Engineer: The target is a bacterial DUF3024 domain-containing protein, or possibly one domain of it: MAFSEFEQKRYEKIVGSYIETRRPEPRIRDKLDISYRISGQSIEVFEVRPNWRDSSIIHEHPIAKATYVRTKNNWKIYWMRADLKWHGYEPDSTVKTLEQFIGVIDTDEFGCFWG

The starting binder is an antibody Fv: VH: DVQLQESGPSLVKPSQTLSLTCSVTGDTFRVRTWSWIRKFPGNRLEYMGFVSLFGTTRYNPSLKSRISITRDTSKNQYYLDLNSVTTEDTATYYCANGAFEYWGQGTLVTVSA VL: DIVLTQSPATLSVTPGNSVSLSCRASQSISDELHWYQQKSHESPRLLIKYTSESVSGIPSRFSGSGSGTDFTLSINSVETEDFGMYFCQQNYSYPRTFGGGTKLEIK

Folding the sequences together gives this model.
């Protein structure tokens, strides 16, 4: 079940505020930027980079995903591994709130999200 | 590619603060989390803690309140301060990214009177 | 803290032979076990991540296996450049910890 309009506006405010405060300085955004996308019951965070051979080609590199689980009223956290698949963020792959997801990816203690 | 380089004094007296700098060059936007690791005589490695690009820190409980890791993003540098050192803090100190894929060359710090 | 116990402490091998290095965790760490090589006067070098994931630039003779508490680094047909220290490392539980190391030396 997709997010309601109210839910989507709330989540856009939370994640959008975070992304805006953490975006690189404007002078390097044509080399590296970050953004987010809401799709279905998931919120994805990704890096935006130009192709190294052709700067007119822009790549989105998935970083983190939070999927809302309505039956449990919590969020499952995923990260992108080298096999280009989403993996649960072990050992603690769930959090209660979207703000807690933001905290996990901001901390990034093990370099899973940002390196 | 990314290069990390430790710098600082090689000799520190007991009870003083050990202060080291990690300088990052190359594709600096590829390193977003900075960690410190030390290797004691006898080849024991200890993770000390990290600072994220966004300023979040977390330290190994073994170091308690003696450790501080800070950053200056404008210089692509991050810093280790270890207070109240003893001879037990003699080690080779490394900086590395969060994934431990990129390491500095290491710097030996001896704590001696 | 999660303790990683590496065995043997020292492993002597003739170049061309294959070896296996062991790392045992004090509790299950899923697949979150990473392997590093450190030669004399060098920094650690990441060899294998997440038990068995290859790392760019690392020779294919290095491979990893295991799960839970028991992990193995395998080196097929050891070369003279492979001698040095090998460490395992976990991120599963705070703080991150390293094993005590295995020294690989020429027989």
């Amino acid at each position: 079940m997709a997010f309601s309009e109210f839910e989507q506006k709330r989540y856009e405010k939370i994640v959008g505020s975070y992304i805006e405060t953490r975006r690189p300085e404007p002078r390097i955004r044509d080399k590296l930027d970050i953004s987010y996308r809401i799709s279905g019951q998931s919120i994805e965070v990704f890096e935006v980079r130009p192709n190294w051979r052709d700067s007119s080609i822009i790549h989105e590199h998935p970083i983190a995903k939070a999927t809302y689980v309505r039956t449990k009223n919590n969020w499952k956290i995923y990260w992108m591994r080298a096999d280009l698949k989403w993996h649960g963020y072990e050992p603690d792959s769930t959090v209660k709130t979207l703000e807690q997801f933001i905290g996990v990816i901001d901390t990034d203690e093990f370099g899973c999200f940002w390196g | 590619d990314v290069q990390l380089q430790e710098s600082g004094p090689s000799l520190v007296k007991p009870s003083q603060t050990l202060s080291l700098t990690c300088s990052v060059t190359g594709d600096t936007f590829r390193v977003r989390t900075w960690s410190w690791i030390r290797k004691f005589p006898g080849n024991r490695l200890e993770y000390m803690g990290f600072v994220s690009l966004f300023g979040t820190t977390r330290y190994n409980p073994s170091l308690k309140s003696r450790i501080s890791i800070t950053r200056d993003t404008s210089k692509n540098q991050y810093y280790l301060d270890l207070n109240s050192v003893t001879t037990e803090d003699t080690a080779t100190y490394y900086c590395a990214n969060g994934a431990f894929e990129y390491w500095g060359q290491g710097t030996l710090v001896t704590v001696s009177a | 803290d999660i303790v990683l116990t590496q065995s043997p402490a020292t492993l002597s091998v003739t170049p061309g032979n294959s070896v296996s290095l062991s790392c045992r965790a004090s509790q299950s760490i899923s697949d979150e076990l990473h392997w590093y090589q450190q030669k004399s006067h060098e920094s650690p070098r990441l060899l294998i991540k997440y038990t068995s994931e290859s790392v760019s630039g690392i020779p294919s003779r290095f491979s990893g296996s295991g799960s839970g508490t028991d992990f193995t680094l395998s080196i097929n047909s050891v070369e003279t450049e492979d001698f040095g220290m090998y460490f395992c490392q976990q991120n599963y539980s705070y703080p991150r910890t390293f094993g005590g190391g295995t020294k690989l030396e020429i027989k």

What does the site look like?

Analyst: It includes a helix and loop around target Arg22, strand residues Trp79 and Arg81, and a partly acidic stretch from Asp106 to Gly115. Numbering is sequential along each chain. I call antibody residues heavy or light, and all others belong to the target. Every structure and binding effect here is a computed prediction, with nothing measured. Each variant is compared with the parent, the best design so far.

Engineer: What is the expected effect of heavy V31L, heavy F50L and light E53D together?

Analyst: They are expected to enhance binding greatly, and this becomes the parent. In CDR-H1, heavy Val31 has no stable contact, whereas leucine packs against Arg22 and Leu32 and hydrogen-bonds to Arg22 through its backbone. Nearby, heavy Arg30 leaves the like-charged Arg49 and bonds to the backbone of Thr21 and Arg23. Heavy Leu50 keeps the phenylalanine's contact with Glu109 but loses Thr107, and light Asp53 preserves the salt bridge to Arg81. CDR-H1 may sit better, but no single swap can take the credit.

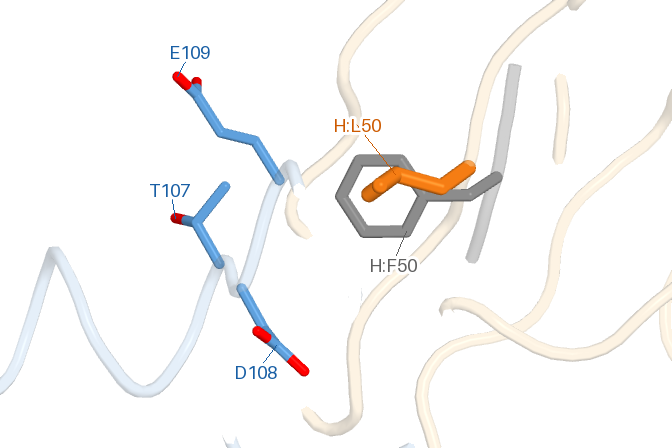
Heavy F50L near Thr107, Asp108 and Glu109, with the old side chain gray, the new one orange and target residues blue. Dashes in these pictures mark polar contacts in a single prediction; the text follows the consensus of the predictions, so the two can differ.

Engineer: How does heavy T33L alter recognition?

Analyst: Predicted recognition worsens sharply. Heavy Thr33, in CDR-H1, only grazes the target. Leucine presses against Asp108, Trp114 and Gly115, while heavy Arg30 loses its backbone bonds and returns to Arg49. The added bulk probably displaces the loop.

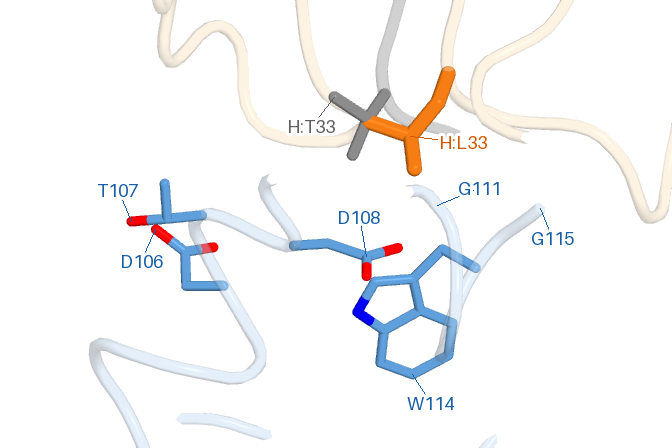
Heavy T33L near Asp108, Trp114 and Gly115.

Engineer: Is heavy F54L a favourable change?

Analyst: Yes, it is predicted to be favourable, and it joins the parent. In CDR-H2, leucine gives up the ring's contact with Thr21, keeps Tyr18 and Asp106, and adds a hydrogen bond from its backbone to Asp106. Heavy Leu53 now packs against Thr21. The smaller side chain seems to let the loop settle.

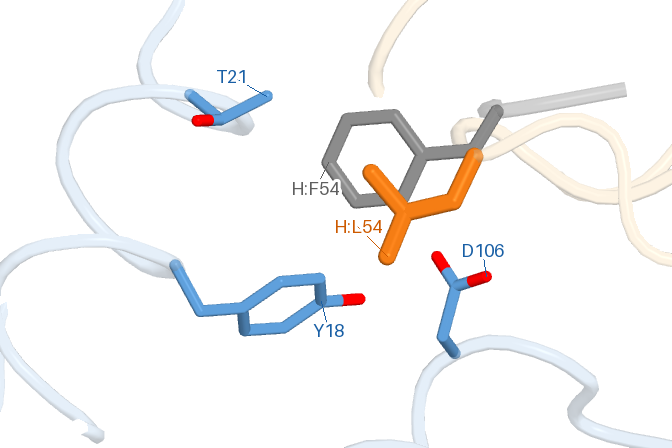
Heavy F54L beside Tyr18, Thr21 and Asp106.

Engineer: What should heavy T33Q, heavy L53V and light R96N do to binding?

Analyst: They are expected to diminish it greatly. Heavy Gln33 keeps the threonine's bonds to the Asp106 and Thr107 backbone and adds others with Arg22 and Gly115. However, heavy Val53 loses Thr21, and heavy Leu54 loses its bond to Asp106. In CDR-L3, light Asn96 hardly reaches Glu109 and Phe110, which the arginine engages. The blame cannot be divided among these swaps.

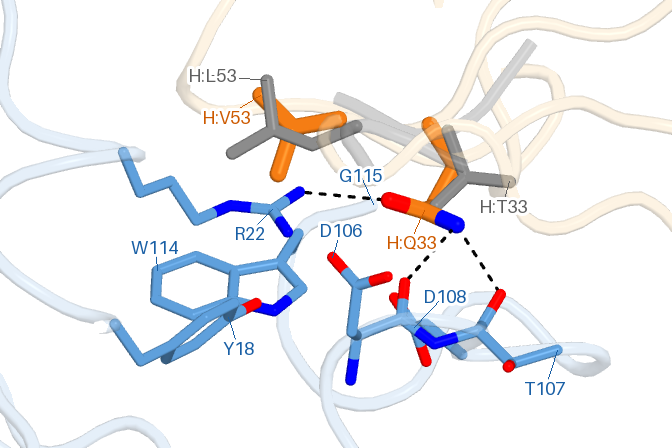
Heavy T33Q and L53V near Arg22, Asp106, Thr107 and Gly115.

Engineer: What happens to recognition with light N91W?

Analyst: It worsens in the prediction. Light Asn91, in CDR-L3, packs against Phe110 and hydrogen-bonds to its backbone. Tryptophan touches Phe110 and Gly111 but loses that bond, and light Arg96 comes off Phe110. A small polar group appears to suit this spot better than a large ring.

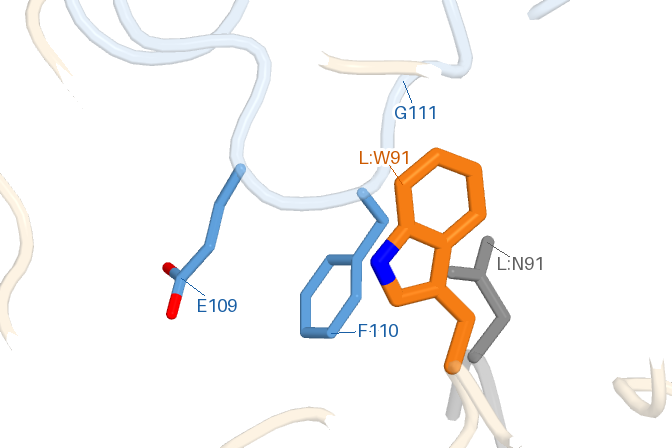
Light N91W beside Phe110 and Gly111.

Engineer: Are heavy R32Q, L53Y and T56F favourable together?

Analyst: No, they are predicted to be strongly unfavourable. Heavy Gln32 stays as peripheral as the arginine, heavy Tyr53 covers Thr21 and Arg22 as leucine does, and heavy Phe56 gains packing on Gly103 and Asp106. Heavy Leu31 loses its packing on Arg22. Two new rings might crowd CDR-H2, but the contacts do not explain so large a drop.

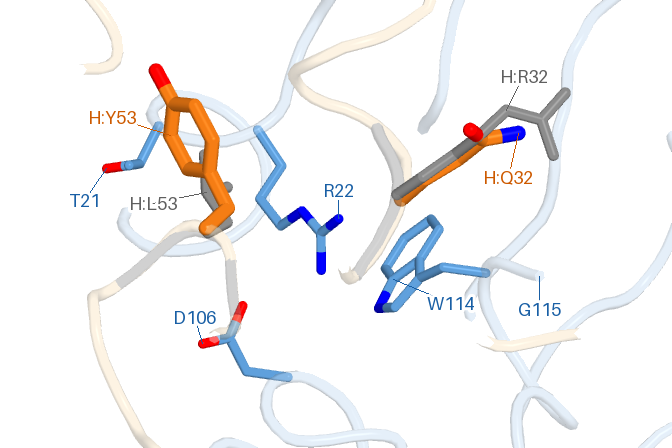
Heavy L53Y and R32Q near Thr21, Arg22 and Trp114.

Engineer: What is the expected effect of heavy L50Y?

Analyst: It is expected to diminish binding. In CDR-H2, heavy Leu50 simply rests against Glu109. Tyrosine adds a hydrogen bond to it and packing on Thr107, so contacts alone do not account for the result. A ring may fit poorly here, which agrees with the earlier gain when phenylalanine is replaced alongside other swaps.

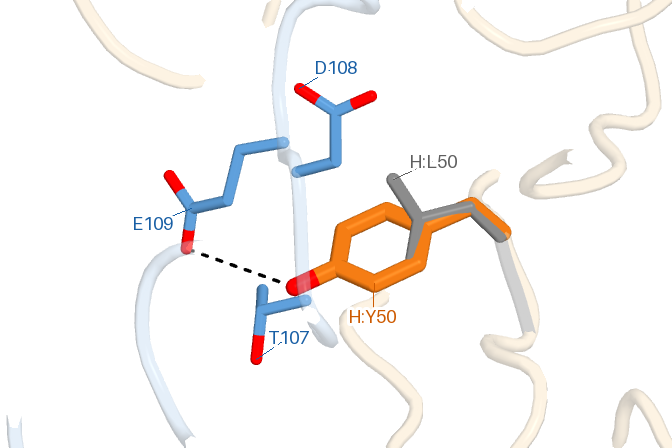
Heavy L50Y beside Thr107 and Glu109.

Engineer: How does heavy R30Y alter recognition?

Analyst: Predicted recognition worsens. Heavy Arg30 bonds to the backbone of Thr21 and Arg23, while tyrosine finds no lasting contact. Heavy Asp27 also loses a salt bridge to Arg27, and heavy Leu31 and Leu53 lose some packing. The arginine's long reach and hydrogen-bond donors probably anchor this edge.

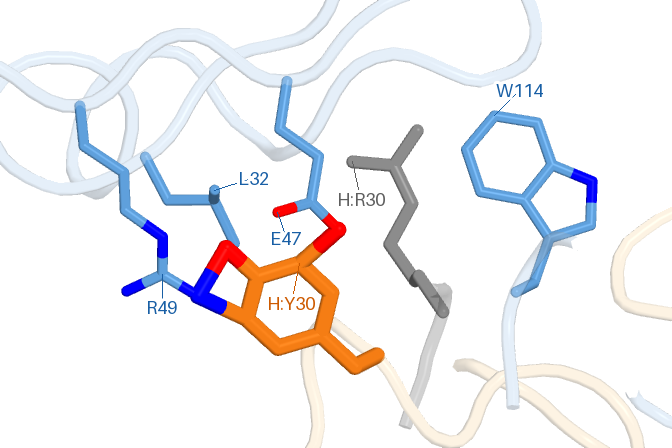
Heavy R30Y, with the old binder laid onto the new pose, shown with target Leu32, Glu47, Arg49 and Trp114.

Engineer: Is light R96K favourable?

Analyst: It is predicted to be about neutral, so the parent keeps arginine. Lysine is also long and positive, and it reproduces both the bond to the Glu109 backbone and the packing on Phe110.

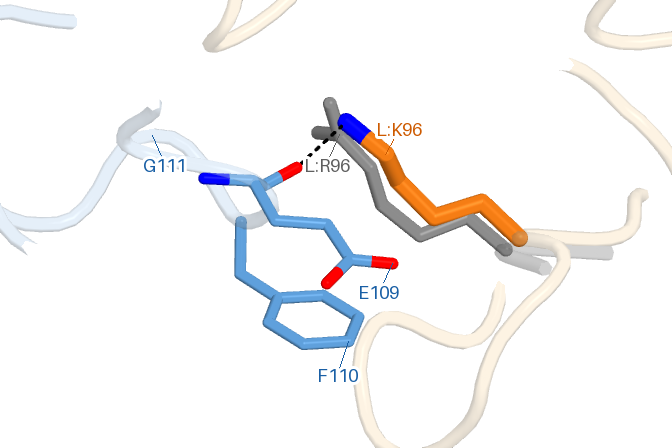
Light R96K beside Glu109 and Phe110.

Engineer: What should light S93E do to binding?

Analyst: It is expected to have essentially no effect and is not kept. Both side chains only brush Phe110 from CDR-L3, so the new charge apparently has little to act on.

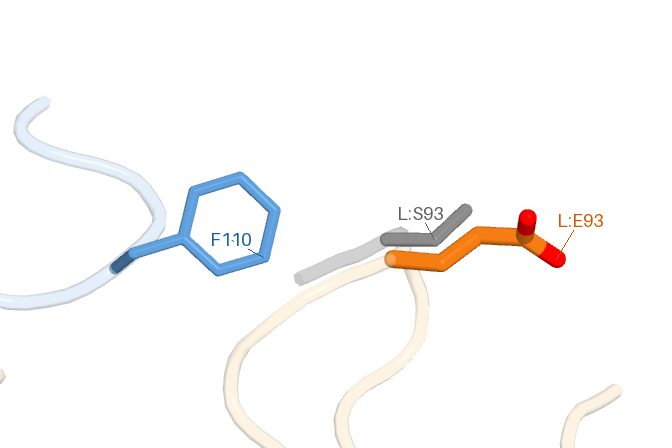
Light S93E near Phe110.

Engineer: How does heavy L31S affect recognition?

Analyst: Predicted recognition is roughly unchanged, and leucine stays. Serine loses the bond to Arg22 and the packing on Arg22, Leu32 and Ile34, merely skimming Trp114 and Gly115. Heavy Arg30 also lets go of Arg23. The contacts do not explain this tolerance, which cautions against crediting heavy Leu31 alone for the first gain.

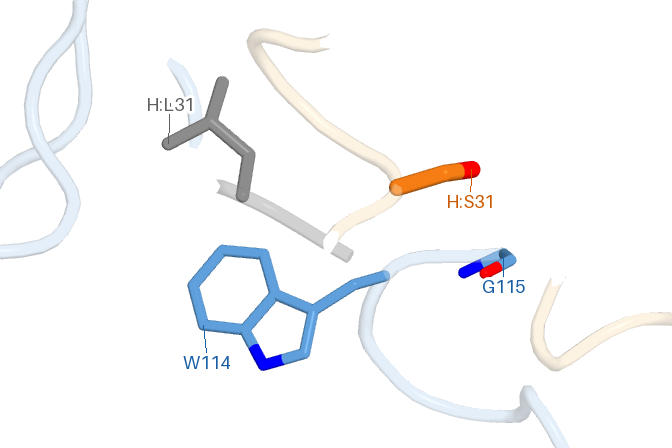
Heavy L31S near Trp114 and Gly115, with the old binder laid onto the new pose.

Engineer: Is light Y94S a favourable change?

Analyst: Yes, the prediction is favourable, and it enters the parent. Light Tyr94, in CDR-L3, lies against Glu109, whereas serine hydrogen-bonds to it. A compact hydroxyl group plausibly suits that carboxylate better than an aromatic ring does, even though heavy Leu31 loses its packing on Arg22.

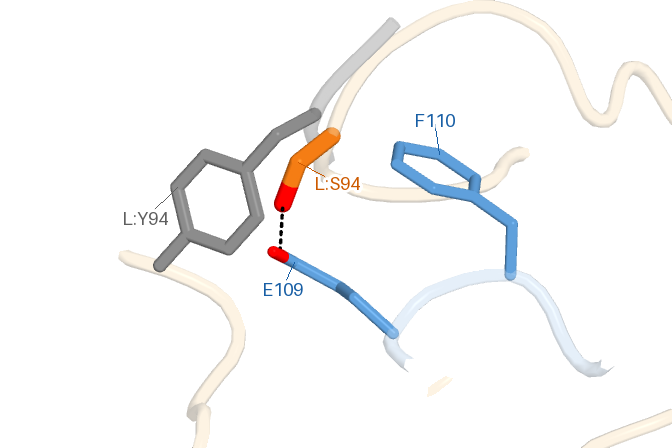
Light Y94S near Glu109 and Phe110.

Engineer: What is the expected effect of heavy T33R?

Analyst: It is expected to diminish binding. Arginine trades the threonine's bond to the Asp106 backbone for a salt bridge to Asp108, backbone contacts at Thr107, Asp108 and Gly115, and packing on Trp114. Yet every larger residue tried here comes with a predicted loss, suggesting that limited room matters more than matching charge.

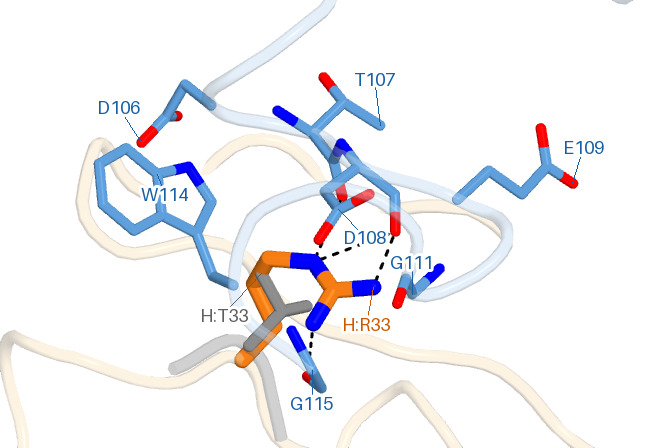
Heavy T33R among Asp106, Thr107, Asp108, Trp114 and Gly115.

Engineer: How do heavy L31M, light D31G and light R96L alter recognition?

Analyst: Predicted recognition is about the same, so the parent stands. Heavy Met31 keeps the leucine's contacts except Ile34. In CDR-L1, light Gly31 loses the salt bridge to Arg81, but light Glu32 forms one, possibly compensating. Light Leu96 still packs against Phe110 without bonding to Glu109, so that bond looks dispensable in this combination.

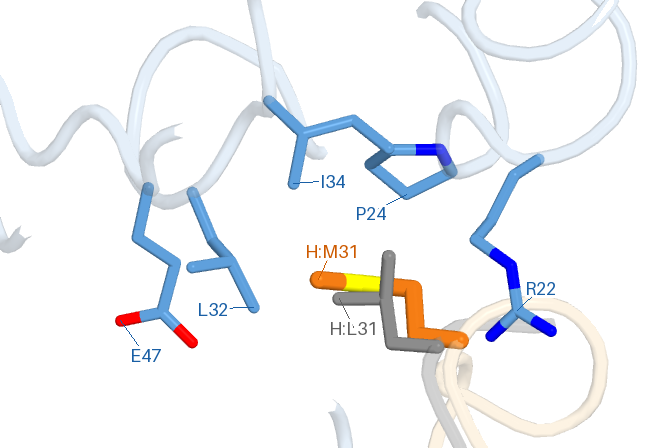
Heavy L31M near target Arg22, Pro24, Leu32 and Ile34.

Engineer: Are heavy L31V, heavy L54F and light D53E favourable together?

Analyst: No, restoring these starting residues is predicted to be unfavourable. Heavy Val31 keeps the bond to Arg22 but loses Pro24, Leu32 and Ile34, and heavy Arg30 releases Arg23. Heavy Phe54 adds contact with Thr21, and light Glu53 bridges to Arg81, which the aspartate now hardly reaches. The result agrees with the earlier preference for heavy Leu54, though this time the bond to Asp106 survives with phenylalanine, so that bond is probably not the whole explanation.

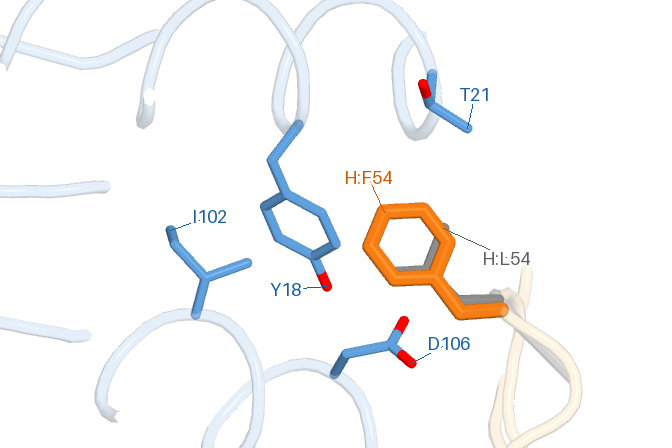
Heavy L54F near Tyr18, Thr21, Ile102 and Asp106.

Engineer: Which design comes out best overall?

Analyst: The one carrying heavy V31L, F50L and F54L with light E53D and Y94S. It is predicted to bind far better than the start, with a confidently modelled interface.

Its sequence is: VH: DVQLQESGPSLVKPSQTLSLTCSVTGDTFRLRTWSWIRKFPGNRLEYMGLVSLLGTTRYNPSLKSRISITRDTSKNQYYLDLNSVTTEDTATYYCANGAFEYWGQGTLVTVSA VL: DIVLTQSPATLSVTPGNSVSLSCRASQSISDELHWYQQKSHESPRLLIKYTSDSVSGIPSRFSGSGSGTDFTLSINSVETEDFGMYFCQQNYSSPRTFGGGTKLEIK

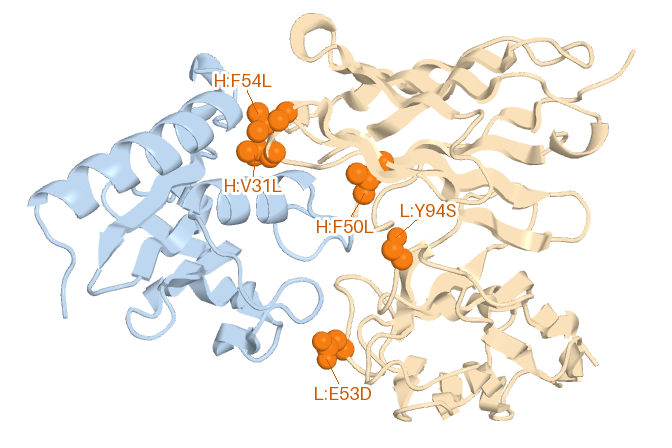
The final complex, with the target pale blue, the binder pale orange and side chains that differ from the start as orange spheres.

Engineer: What does this target want from a binder?

Analyst: The predictions favour modest side chains along the stretch from Asp106 to Gly115: threonine at heavy 33, leucine at heavy 50 and 54, and small hydrogen-bonding residues at light 91 and 94, facing Phe110 and Glu109. At the other edge, they favour heavy Arg30 reaching the backbone of Thr21 and Arg23.

The modelled interface also has heavy Leu53 against Thr21 and Arg22, heavy Arg58 paired with Glu109, CDR-H3 against Gly115, and light Asp31 and Tyr50 at Arg81, though none of these is tested alone. Heavy 31 and light 93 tolerate change, and light 96 accepts lysine as well as arginine.

The predictions argue against enlarging heavy 33 and against aromatic rings at heavy 30, 50 and 54 or light 91 and 94. Several bulkier swaps add contacts and still lower predicted binding, so fit appears to matter more here than extra contact.